Designing a minibinder against a Tox-PL-2 domain

The target is a Tox-PL-2 domain-containing protein from Cyanophyceae.

Target sequence, possibly one domain of the protein: MGLVGANIISISIKHIRQIQTIIDDFENFQCVETAQAIQEYLVSQEIKGKRIKIYTGSSMGWDANIYDDLLGYAISVNGRHEGVSIIVNGMEVIYDNLHPNGLPRNQWLDNLKFDGKLYLGKQFQITEQYF

Starting binder sequence: MVIEEVKRLIDRLNELQNELFSEGTDAERRRELAEEIREVARKIDEELEKAGVKYEPPHEAVDVLVKNANSRKKASKAFGKIMYAYFKAIRGLQ

Predicted complex (target, then binder):
């Protein structure tokens, strides 16, 4: 007991602070670069996680624009967004270029809007890749 | 139709921002692109005003973008605000 699983459960604050530092180097519309940098750091520290990717179903046109109503701006114009998911104190937390402090998964997904979601009952297509 | 023309102009904004934030774009070209974004936004505002749409024009965000074309942080956030304003304006037409 307390072998590989214990390392995943007990992420130290040092790693959370480094994730925040990494995110500070990126701006809006840089979600891929941010997720890649976070993943590379976590892999170097032997910390398990996953890439979480969302897609509106359209890479062009009106449904290619993703908005965050709480932030008050568009965060994607190609229908795609992504972040890195890790377990922090037993909870799945998503880090991306817009959220250096992370968000619980459901809050992260709920904050993001596109036209089809609001008016046509569409949902993001979600893809996850473990690392 | 007003909605279709505005959506076409928004596609043009997305094309301009792709070049604006491209790694190879130099500072002078960034300023030119920001001015082109301002001109496209002016055309969107004209279309919306002609149609009698009640909305909050993103003049401040456009001004921030033009004045800060070479600050990726300020320009990328300003562009996001421009797009959000037009997203909200078009929601009122639907």
């Amino acid at each position: 007991m307390g072998l590989v699983g214990a390392n995943i459960i007990s992420i130290s604050i040092k790693h959370i602070r480094q994730i925040q530092t990494i995110i500070d180097d990126f701006e809006n519309f840089q979600c891929v670069e941010t997720a890649q940098a976070i993943q590379e750091y976590l892999v170097s520290q032997e910390i398990k996680g996953k890439r979480i990717k969302i897609y509106t179903g359209s890479s062009m046109g009106w449904d290619a624009n993703i908005y965050d109503d709480l932030l008050g701006y568009a965060i994607s114009v190609n229908g795609r967004h992504e972040g890195v998911s890790i377990i922090v104190n037993g909870m799945e937390v998503i880090y991306d270029n817009l959220h250096p402090n992370g968000l619980p998964r459901n809050q992260w997904l709920d904050n993001l809007k596109f036209d089809g979601k609001l008016y046509l009952g569409k949902q993001f297509q979600i893809t996850e890749q473990y690392f | 139709m007003v909605i279709e023309e505005v959506k076409r102009l928004i596609d043009r904004l997305n094309e301009l921002q792709n070049e604006l934030f491209s790694e190879g774009t130099d500072a002078e070209r960034r300023r030119e692109l920001a001015e082109e974004i301002r001109e496209v936004a002016r055309k969107i505002d004209e279309e919306l005003e002609k149609a009698g749409v009640k909305y909050e024009p993103p003049h401040e965000a456009v001004d921030v973008l033009v004045k800060n074309a070479n600050s990726r942080k300020k320009a990328s956030k300003a562009f996001g605000k421009i797009m959000y304003a037009y997203f909200k304006a078009i929601r009122g037409l639907q």

None of these binders has been made or tested, so every structure and every effect on binding is a computed prediction.

1. The first candidate makes the substitution K7L in helix 1 of the starting binder. Against this template, is its predicted binding better, worse or a tie? Result: A tie. The binder's Lys7 rests against the target's Trp62, and leucine does the same. The binder's Ile3 also comes to lie on Trp62, and its Met83 on the target's Val77. Lysine's hydrocarbon stem probably serves the indole ring about as well as leucine does. The template is unchanged.

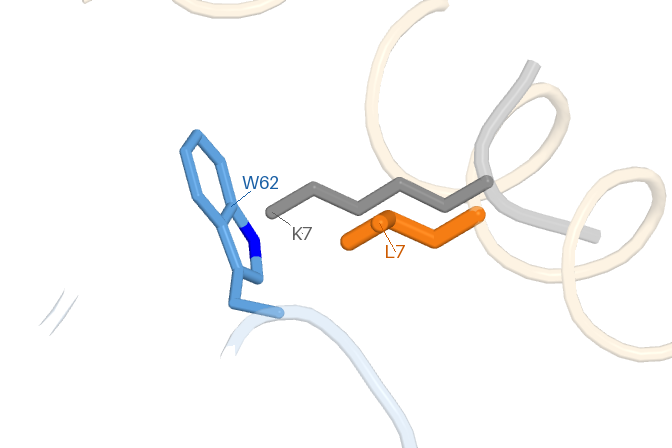
The K7L substitution beside the target's Trp62, with the old side chain in gray, the new one in orange and the target in blue. Throughout, dashed lines are the polar contacts of just the one model drawn; the description keeps to bonds found in a majority of the models.

2. Would M83L, in helix 4, be worth keeping for binding? Result: Yes, predicted binding improves. The binder's Met83 only grazes the target's Asn65, Tyr67, Ala74 and Val77, whereas leucine settles against Ala74. A shorter, branched side chain may fit this spot more snugly than flexible methionine. The binder's Arg91 also trades its packing on the target's Tyr119 for a salt bridge with Asp69, and the binder's Gln94 gains a hydrogen bond to the target's Asp115. This candidate becomes the template.

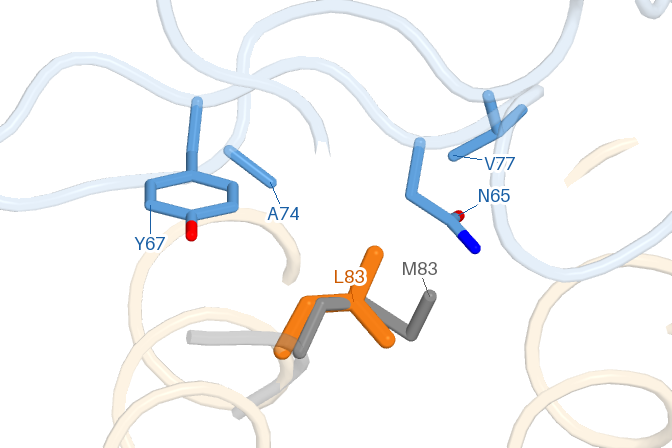
M83L with the target's Asn65, Tyr67, Ala74 and Val77.

3. Assume D11S in helix 1 and R72Y in helix 4 are introduced together. Is binding predicted to drop? Result: No, it is predicted to rise sharply. The binder's Tyr72 keeps arginine's packing against the target's Glu27 and Gln30 and adds a hydrogen bond to the backbone of Asn28. Ser11, like the aspartate it replaces, skims the target's Gly61, and now Trp62 as well. The binder's Phe87 shifts from the target's Asn65 to Leu118, while its Arg91 lets go of the target's Tyr67. A rigid ring with a hydroxyl plausibly suits the loop around Asn28, but neither substitution can be credited alone. Both enter the template.

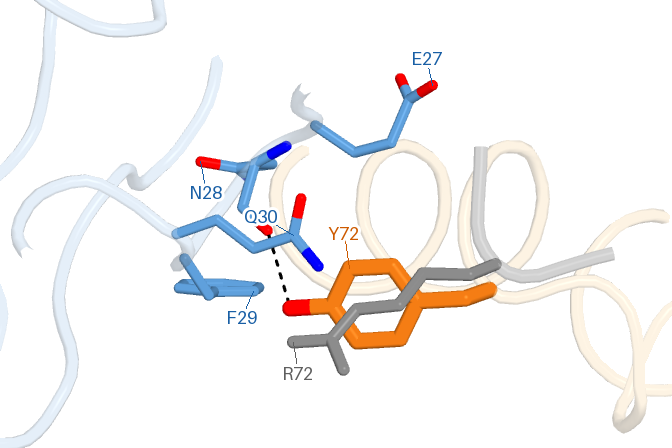
R72Y with the target's Glu27, Asn28, Phe29 and Gln30.

4. How would you tag K7L on this template: better, worse or tie? Result: A predicted tie. Here the binder's Lys7 both lies on the target's Trp62 and forms a salt bridge with Asp115. Leucine keeps the packing but cannot pair with a charge, and the binder's Phe87 picks up contact with Asp115. The salt bridge appears dispensable, and the template stays.

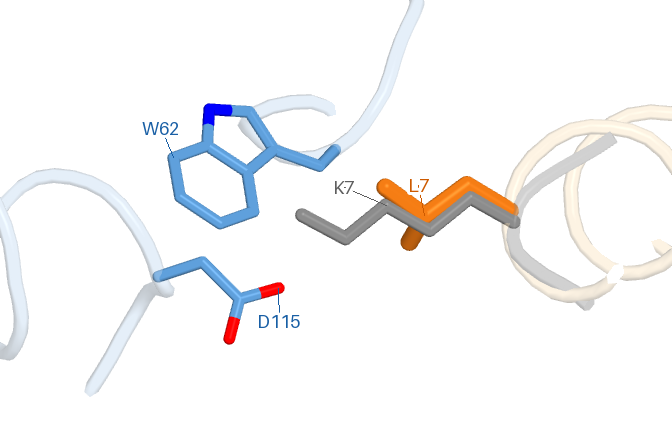
K7L with the target's Trp62 and Asp115.

5. If Y72I and F87Y, both in helix 4, were adopted, would they help binding? Result: No, predicted binding declines. The binder's Ile72 only brushes the target's Glu27, giving up tyrosine's packing on Glu27 and Gln30 and its hydrogen bond to the Asn28 backbone. Tyr87 preserves phenylalanine's contacts with the target's Tyr67 and Leu118 and adds a hydrogen bond to Asp69. The losses at position 72 look the likelier cause, though the pairing leaves this unproven. Neither substitution is kept.

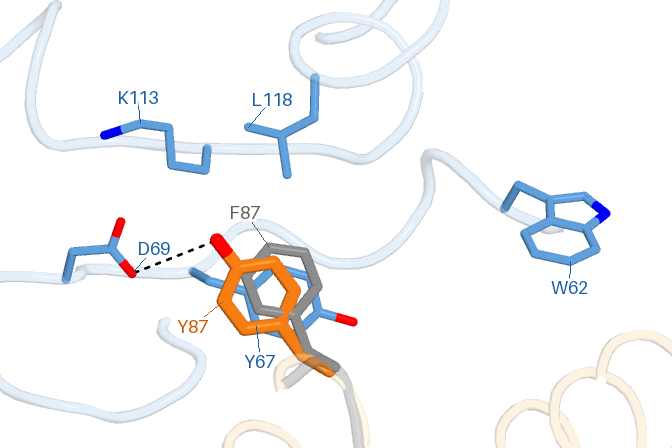
F87Y with the target's Trp62, Tyr67, Asp69, Lys113 and Leu118.

6. Suppose I90S is made in helix 4. Does predicted binding fall? Result: No, it stays about level. The binder's Ile90 touches the target's Trp62, and the smaller, polar serine still does. This contact apparently does not need a large hydrophobic side chain. The template retains isoleucine.

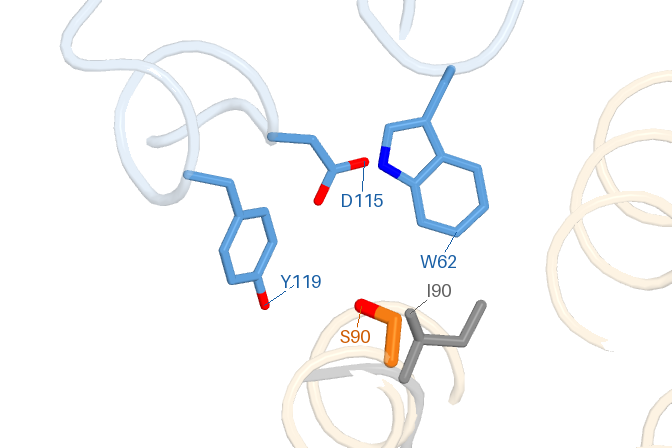
I90S with the target's Trp62, Asp115 and Tyr119.

7. Is K73P, in helix 4, predicted to be better, worse or a tie? Result: A tie. Lysine and proline at this binder position both sit against the target's Glu27, so the positive charge seems to add little. Proline often disrupts helices, but it may be tolerated here because it lies toward the start of one. Lys73 remains.

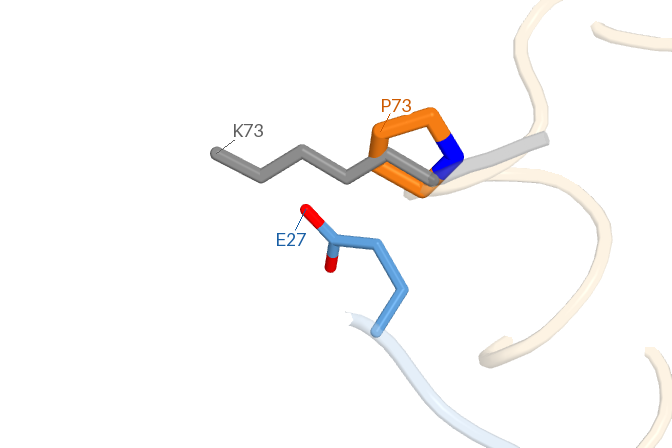
K73P beside the target's Glu27.

8. Is R91Q, late in helix 4, worth adopting? Result: Yes, binding is predicted to improve. The binder's Arg91 forms a salt bridge with the target's Asp69, while glutamine gives that up and only lightly touches Leu118 and Tyr119. In helix 1, the binder's Ser11 gains a hydrogen bond to the backbone of the target's Trp62. The contacts do not clearly explain the gain, although an exposed salt bridge can be worth little once the cost of shedding water and fixing a long side chain is paid. This candidate is the new template.

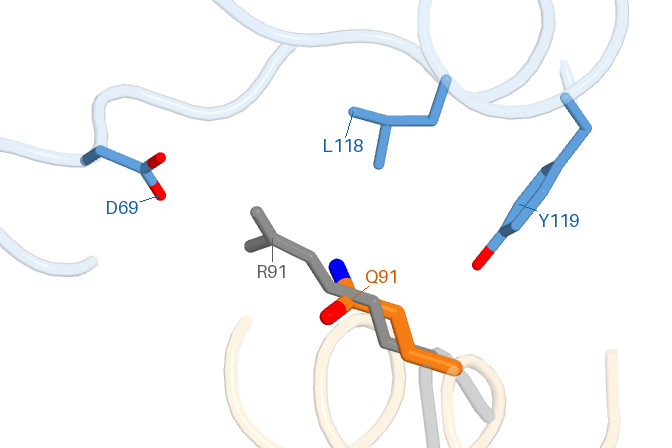
R91Q with the target's Asp69, Leu118 and Tyr119.

9. Assume G80M is introduced midway along helix 4. Is binding expected to drop? Result: Yes, steeply. The binder's Gly80 makes a backbone-to-backbone hydrogen bond with the target's Ala74. Methionine keeps it and presses against Phe29, Ala74 and Val77, and the binder's Lys73 gains a salt bridge with the target's Glu27. Yet the binder's Asn14 loses the target's Val77, Tyr72 loses the target's Gln30, and Ser76 loses its backbone hydrogen bond to the target's Asn28. The added bulk probably wedges the surfaces apart, and glycine stays.

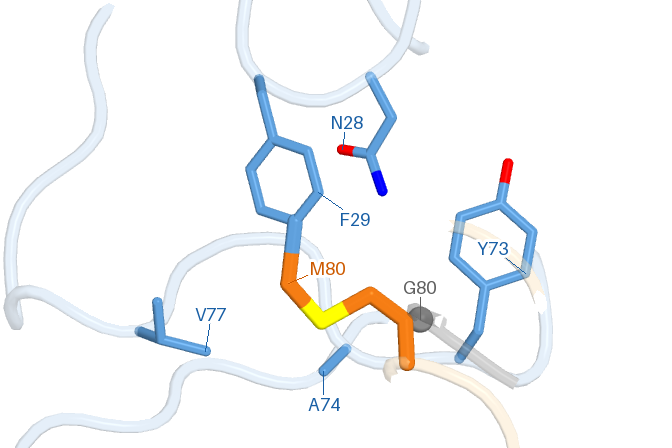
G80M with the target's Asn28, Phe29, Tyr73, Ala74 and Val77.

10. Which tag fits G24E, in the loop after helix 1: better, worse or tie? Result: Tie, by prediction. Neither glycine nor glutamate at this binder position makes a lasting contact with the target, so the new charge presumably faces solvent. The template is unchanged.

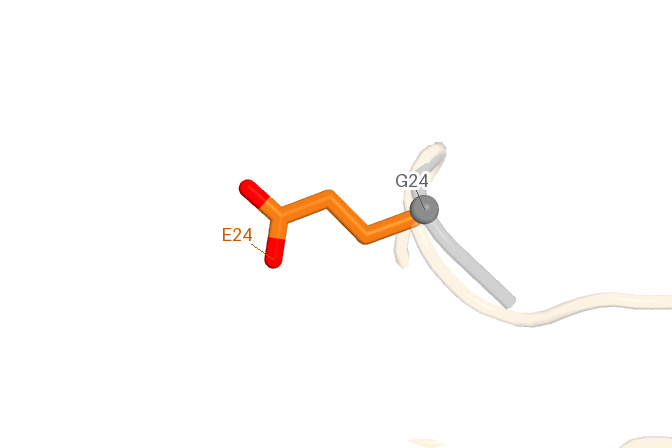
G24E, with no target residue near enough to be drawn.

11. Would K7L combined with A27P, in helix 2, be worth keeping? Result: Not especially, as predicted binding barely changes. Binder position 27 stays clear of the target as either alanine or proline, and Leu7 takes over lysine's place on the target's Trp62. The binder's Phe87 gains contact with the target's Asp115, while its Ile10 leaves Trp62 and its Ser11 loses the hydrogen bond to that residue's backbone. These shifts seem to matter little overall, and neither substitution is carried forward.

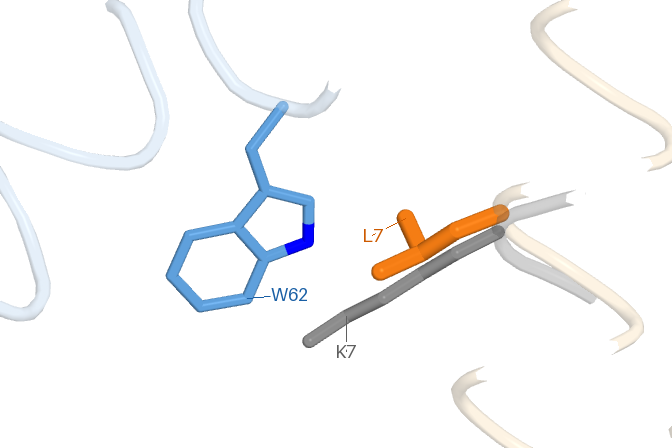
K7L beside the target's Trp62.

12. Suppose helix 4 takes F79Y. Is binding predicted to weaken? Result: No, it is predicted to hold about steady. Either ring at this binder position lies against the target's Phe29, and the added hydroxyl finds no partner on the target. The hydrogen bond from the binder's Ser11 to the target's Trp62 disappears again without evident cost, which suggests it is a minor contributor. The template keeps Phe79.

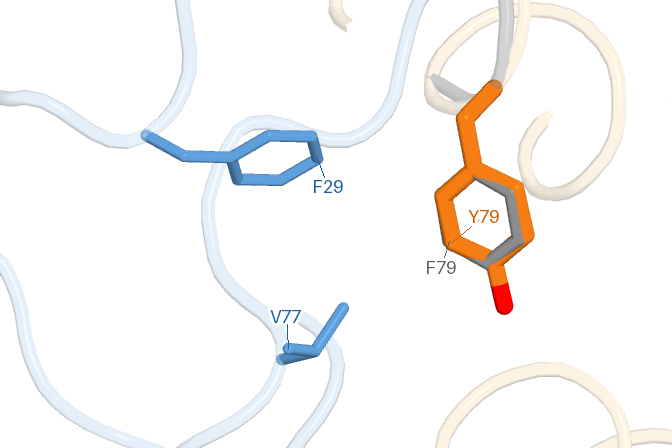
F79Y with the target's Phe29 and Val77.

13. Tag the K73N candidate: is it better, worse or a tie? Result: The prediction is a tie. Asparagine meets the target's Glu27 just as the binder's Lys73 does. With charged, polar and cyclic side chains all faring alike, this position appears undemanding. The template stays.

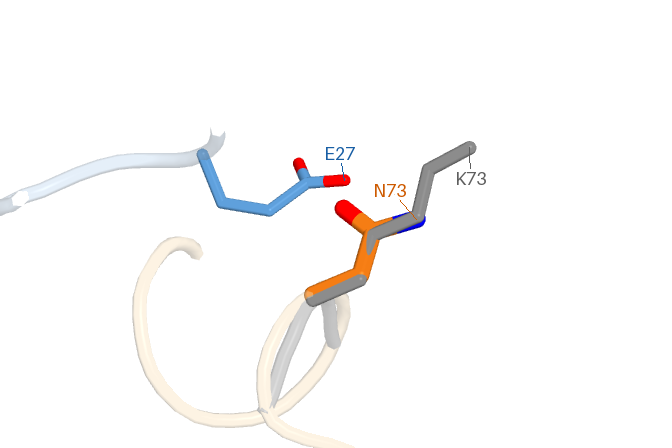
K73N beside the target's Glu27.

14. If G80Y were adopted, would binding benefit? Result: No, predicted binding declines greatly. The binder's Tyr80 retains glycine's backbone hydrogen bond with the target's Ala74 and adds packing on Phe29 and Ala74. However, the binder's Asn14, Phe21 and Tyr72 come away from the target's Val77, Phe29 and Gln30, respectively. As with methionine, the likely trouble is a bulky side chain where the helix must lie close to the target. The substitution is dropped.

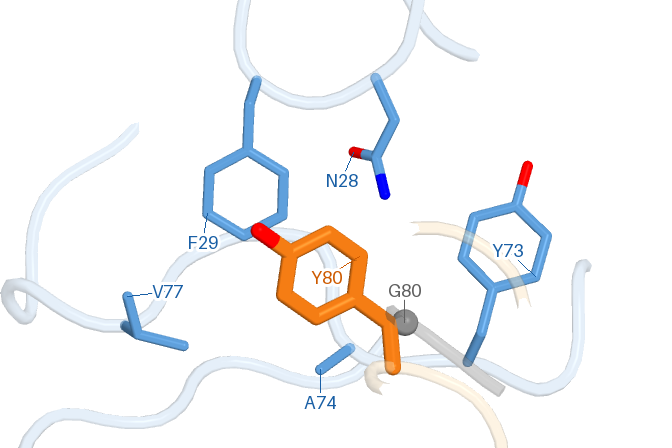
G80Y with the target's Asn28, Phe29, Tyr73, Ala74 and Val77.

15. Assume I3L and K7L are both made in helix 1. Does predicted binding drop? Result: No, it remains about the same. The binder's Ile3 has no stable contact with the target, whereas Leu3 reaches the target's Trp62, which Leu7 also touches in place of lysine. Meanwhile the binder's Ile10 loses its packing on Trp62 and Ser11 its hydrogen bond there. Contact seems to be redistributed around the tryptophan with no net benefit, and the template stands.

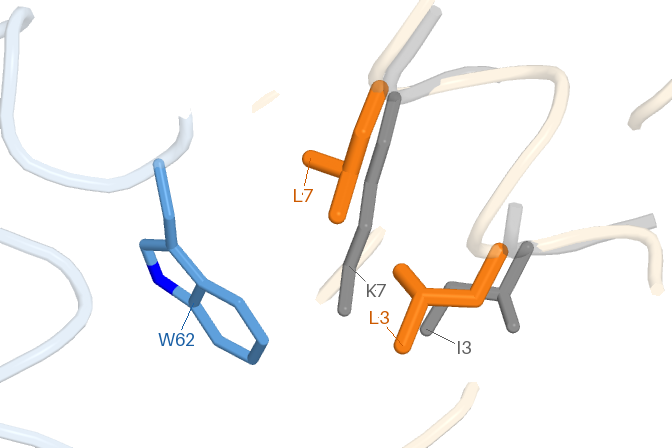
K7L and I3L beside the target's Trp62.

16. Is L83Y together with Q91V, both in helix 4, better, worse or a tie? Result: Far worse in predicted binding. In the template, the binder's Leu83 sits against the target's Ala74, and its Gln91 grazes the target's Leu118 and Tyr119. The candidate cannot be placed reliably on the target, so its contacts are unknown. Tyrosine may be too large for the space by Ala74, but valine, which favors helices less than glutamine does, could share the blame. Neither is kept.

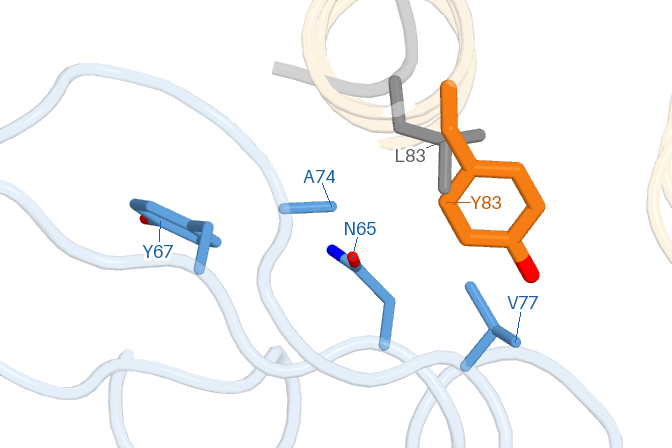
L83Y with the target's Asn65, Tyr67, Ala74 and Val77.

The best design overall is candidate 8, which carries D11S, R72Y, M83L and R91Q. Its predicted binding is far better than that of the starting binder, and its interface is modelled with confidence.

Final binder sequence: MVIEEVKRLISRLNELQNELFSEGTDAERRRELAEEIREVARKIDEELEKAGVKYEPPHEAVDVLVKNANSYKKASKAFGKILYAYFKAIQGLQ

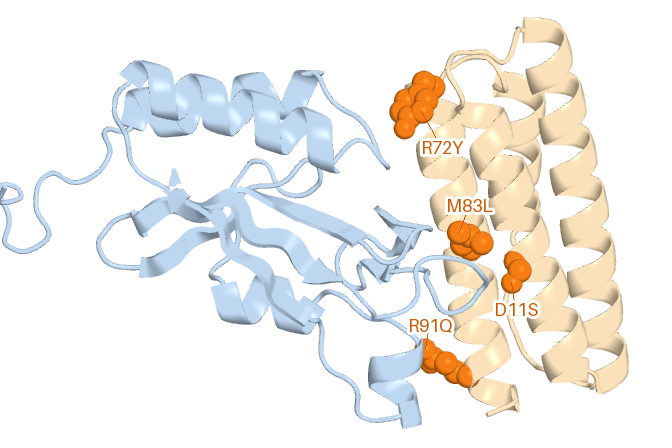
The whole final complex, with the target in pale blue, the binder in pale orange and the side chains that differ from the start as orange spheres.

For this target, the predictions favor a binder whose helix 4 lies close against the surface, with glycine at position 80 sharing a backbone hydrogen bond with the target's Ala74 and leucine at 83 packed beside it. Aromatic binder residues flank this center. Tyr72 engages the target's Glu27, Asn28 and Gln30, Phe21 and Phe79 meet the target's Phe29, Tyr84 covers the target's Tyr67, Gly72 and Tyr73 while hydrogen bonding to Asp69, and Phe87 meets the target's Tyr67, Lys113 and Leu118. In helix 1, Ser11 and Asn14 supply hydrogen bonds to the target's loop from Gly61 to Asn65. Of these flanking residues, Phe21, Tyr84 and Asn14 are never varied, and Ser11 and Tyr72 are favored only as a pair.

The predictions also prefer neutral glutamine to arginine at binder position 91, and are indifferent to the alternatives tried at 3, 7, 24, 27, 73, 79 and 90. Extra leucines around the target's Trp62 bring no predicted gain. What they disfavor most is bulk at position 80 and the L83Y and Q91V pair, followed by Y72I with F87Y. A new contact is best judged alongside the contacts it displaces.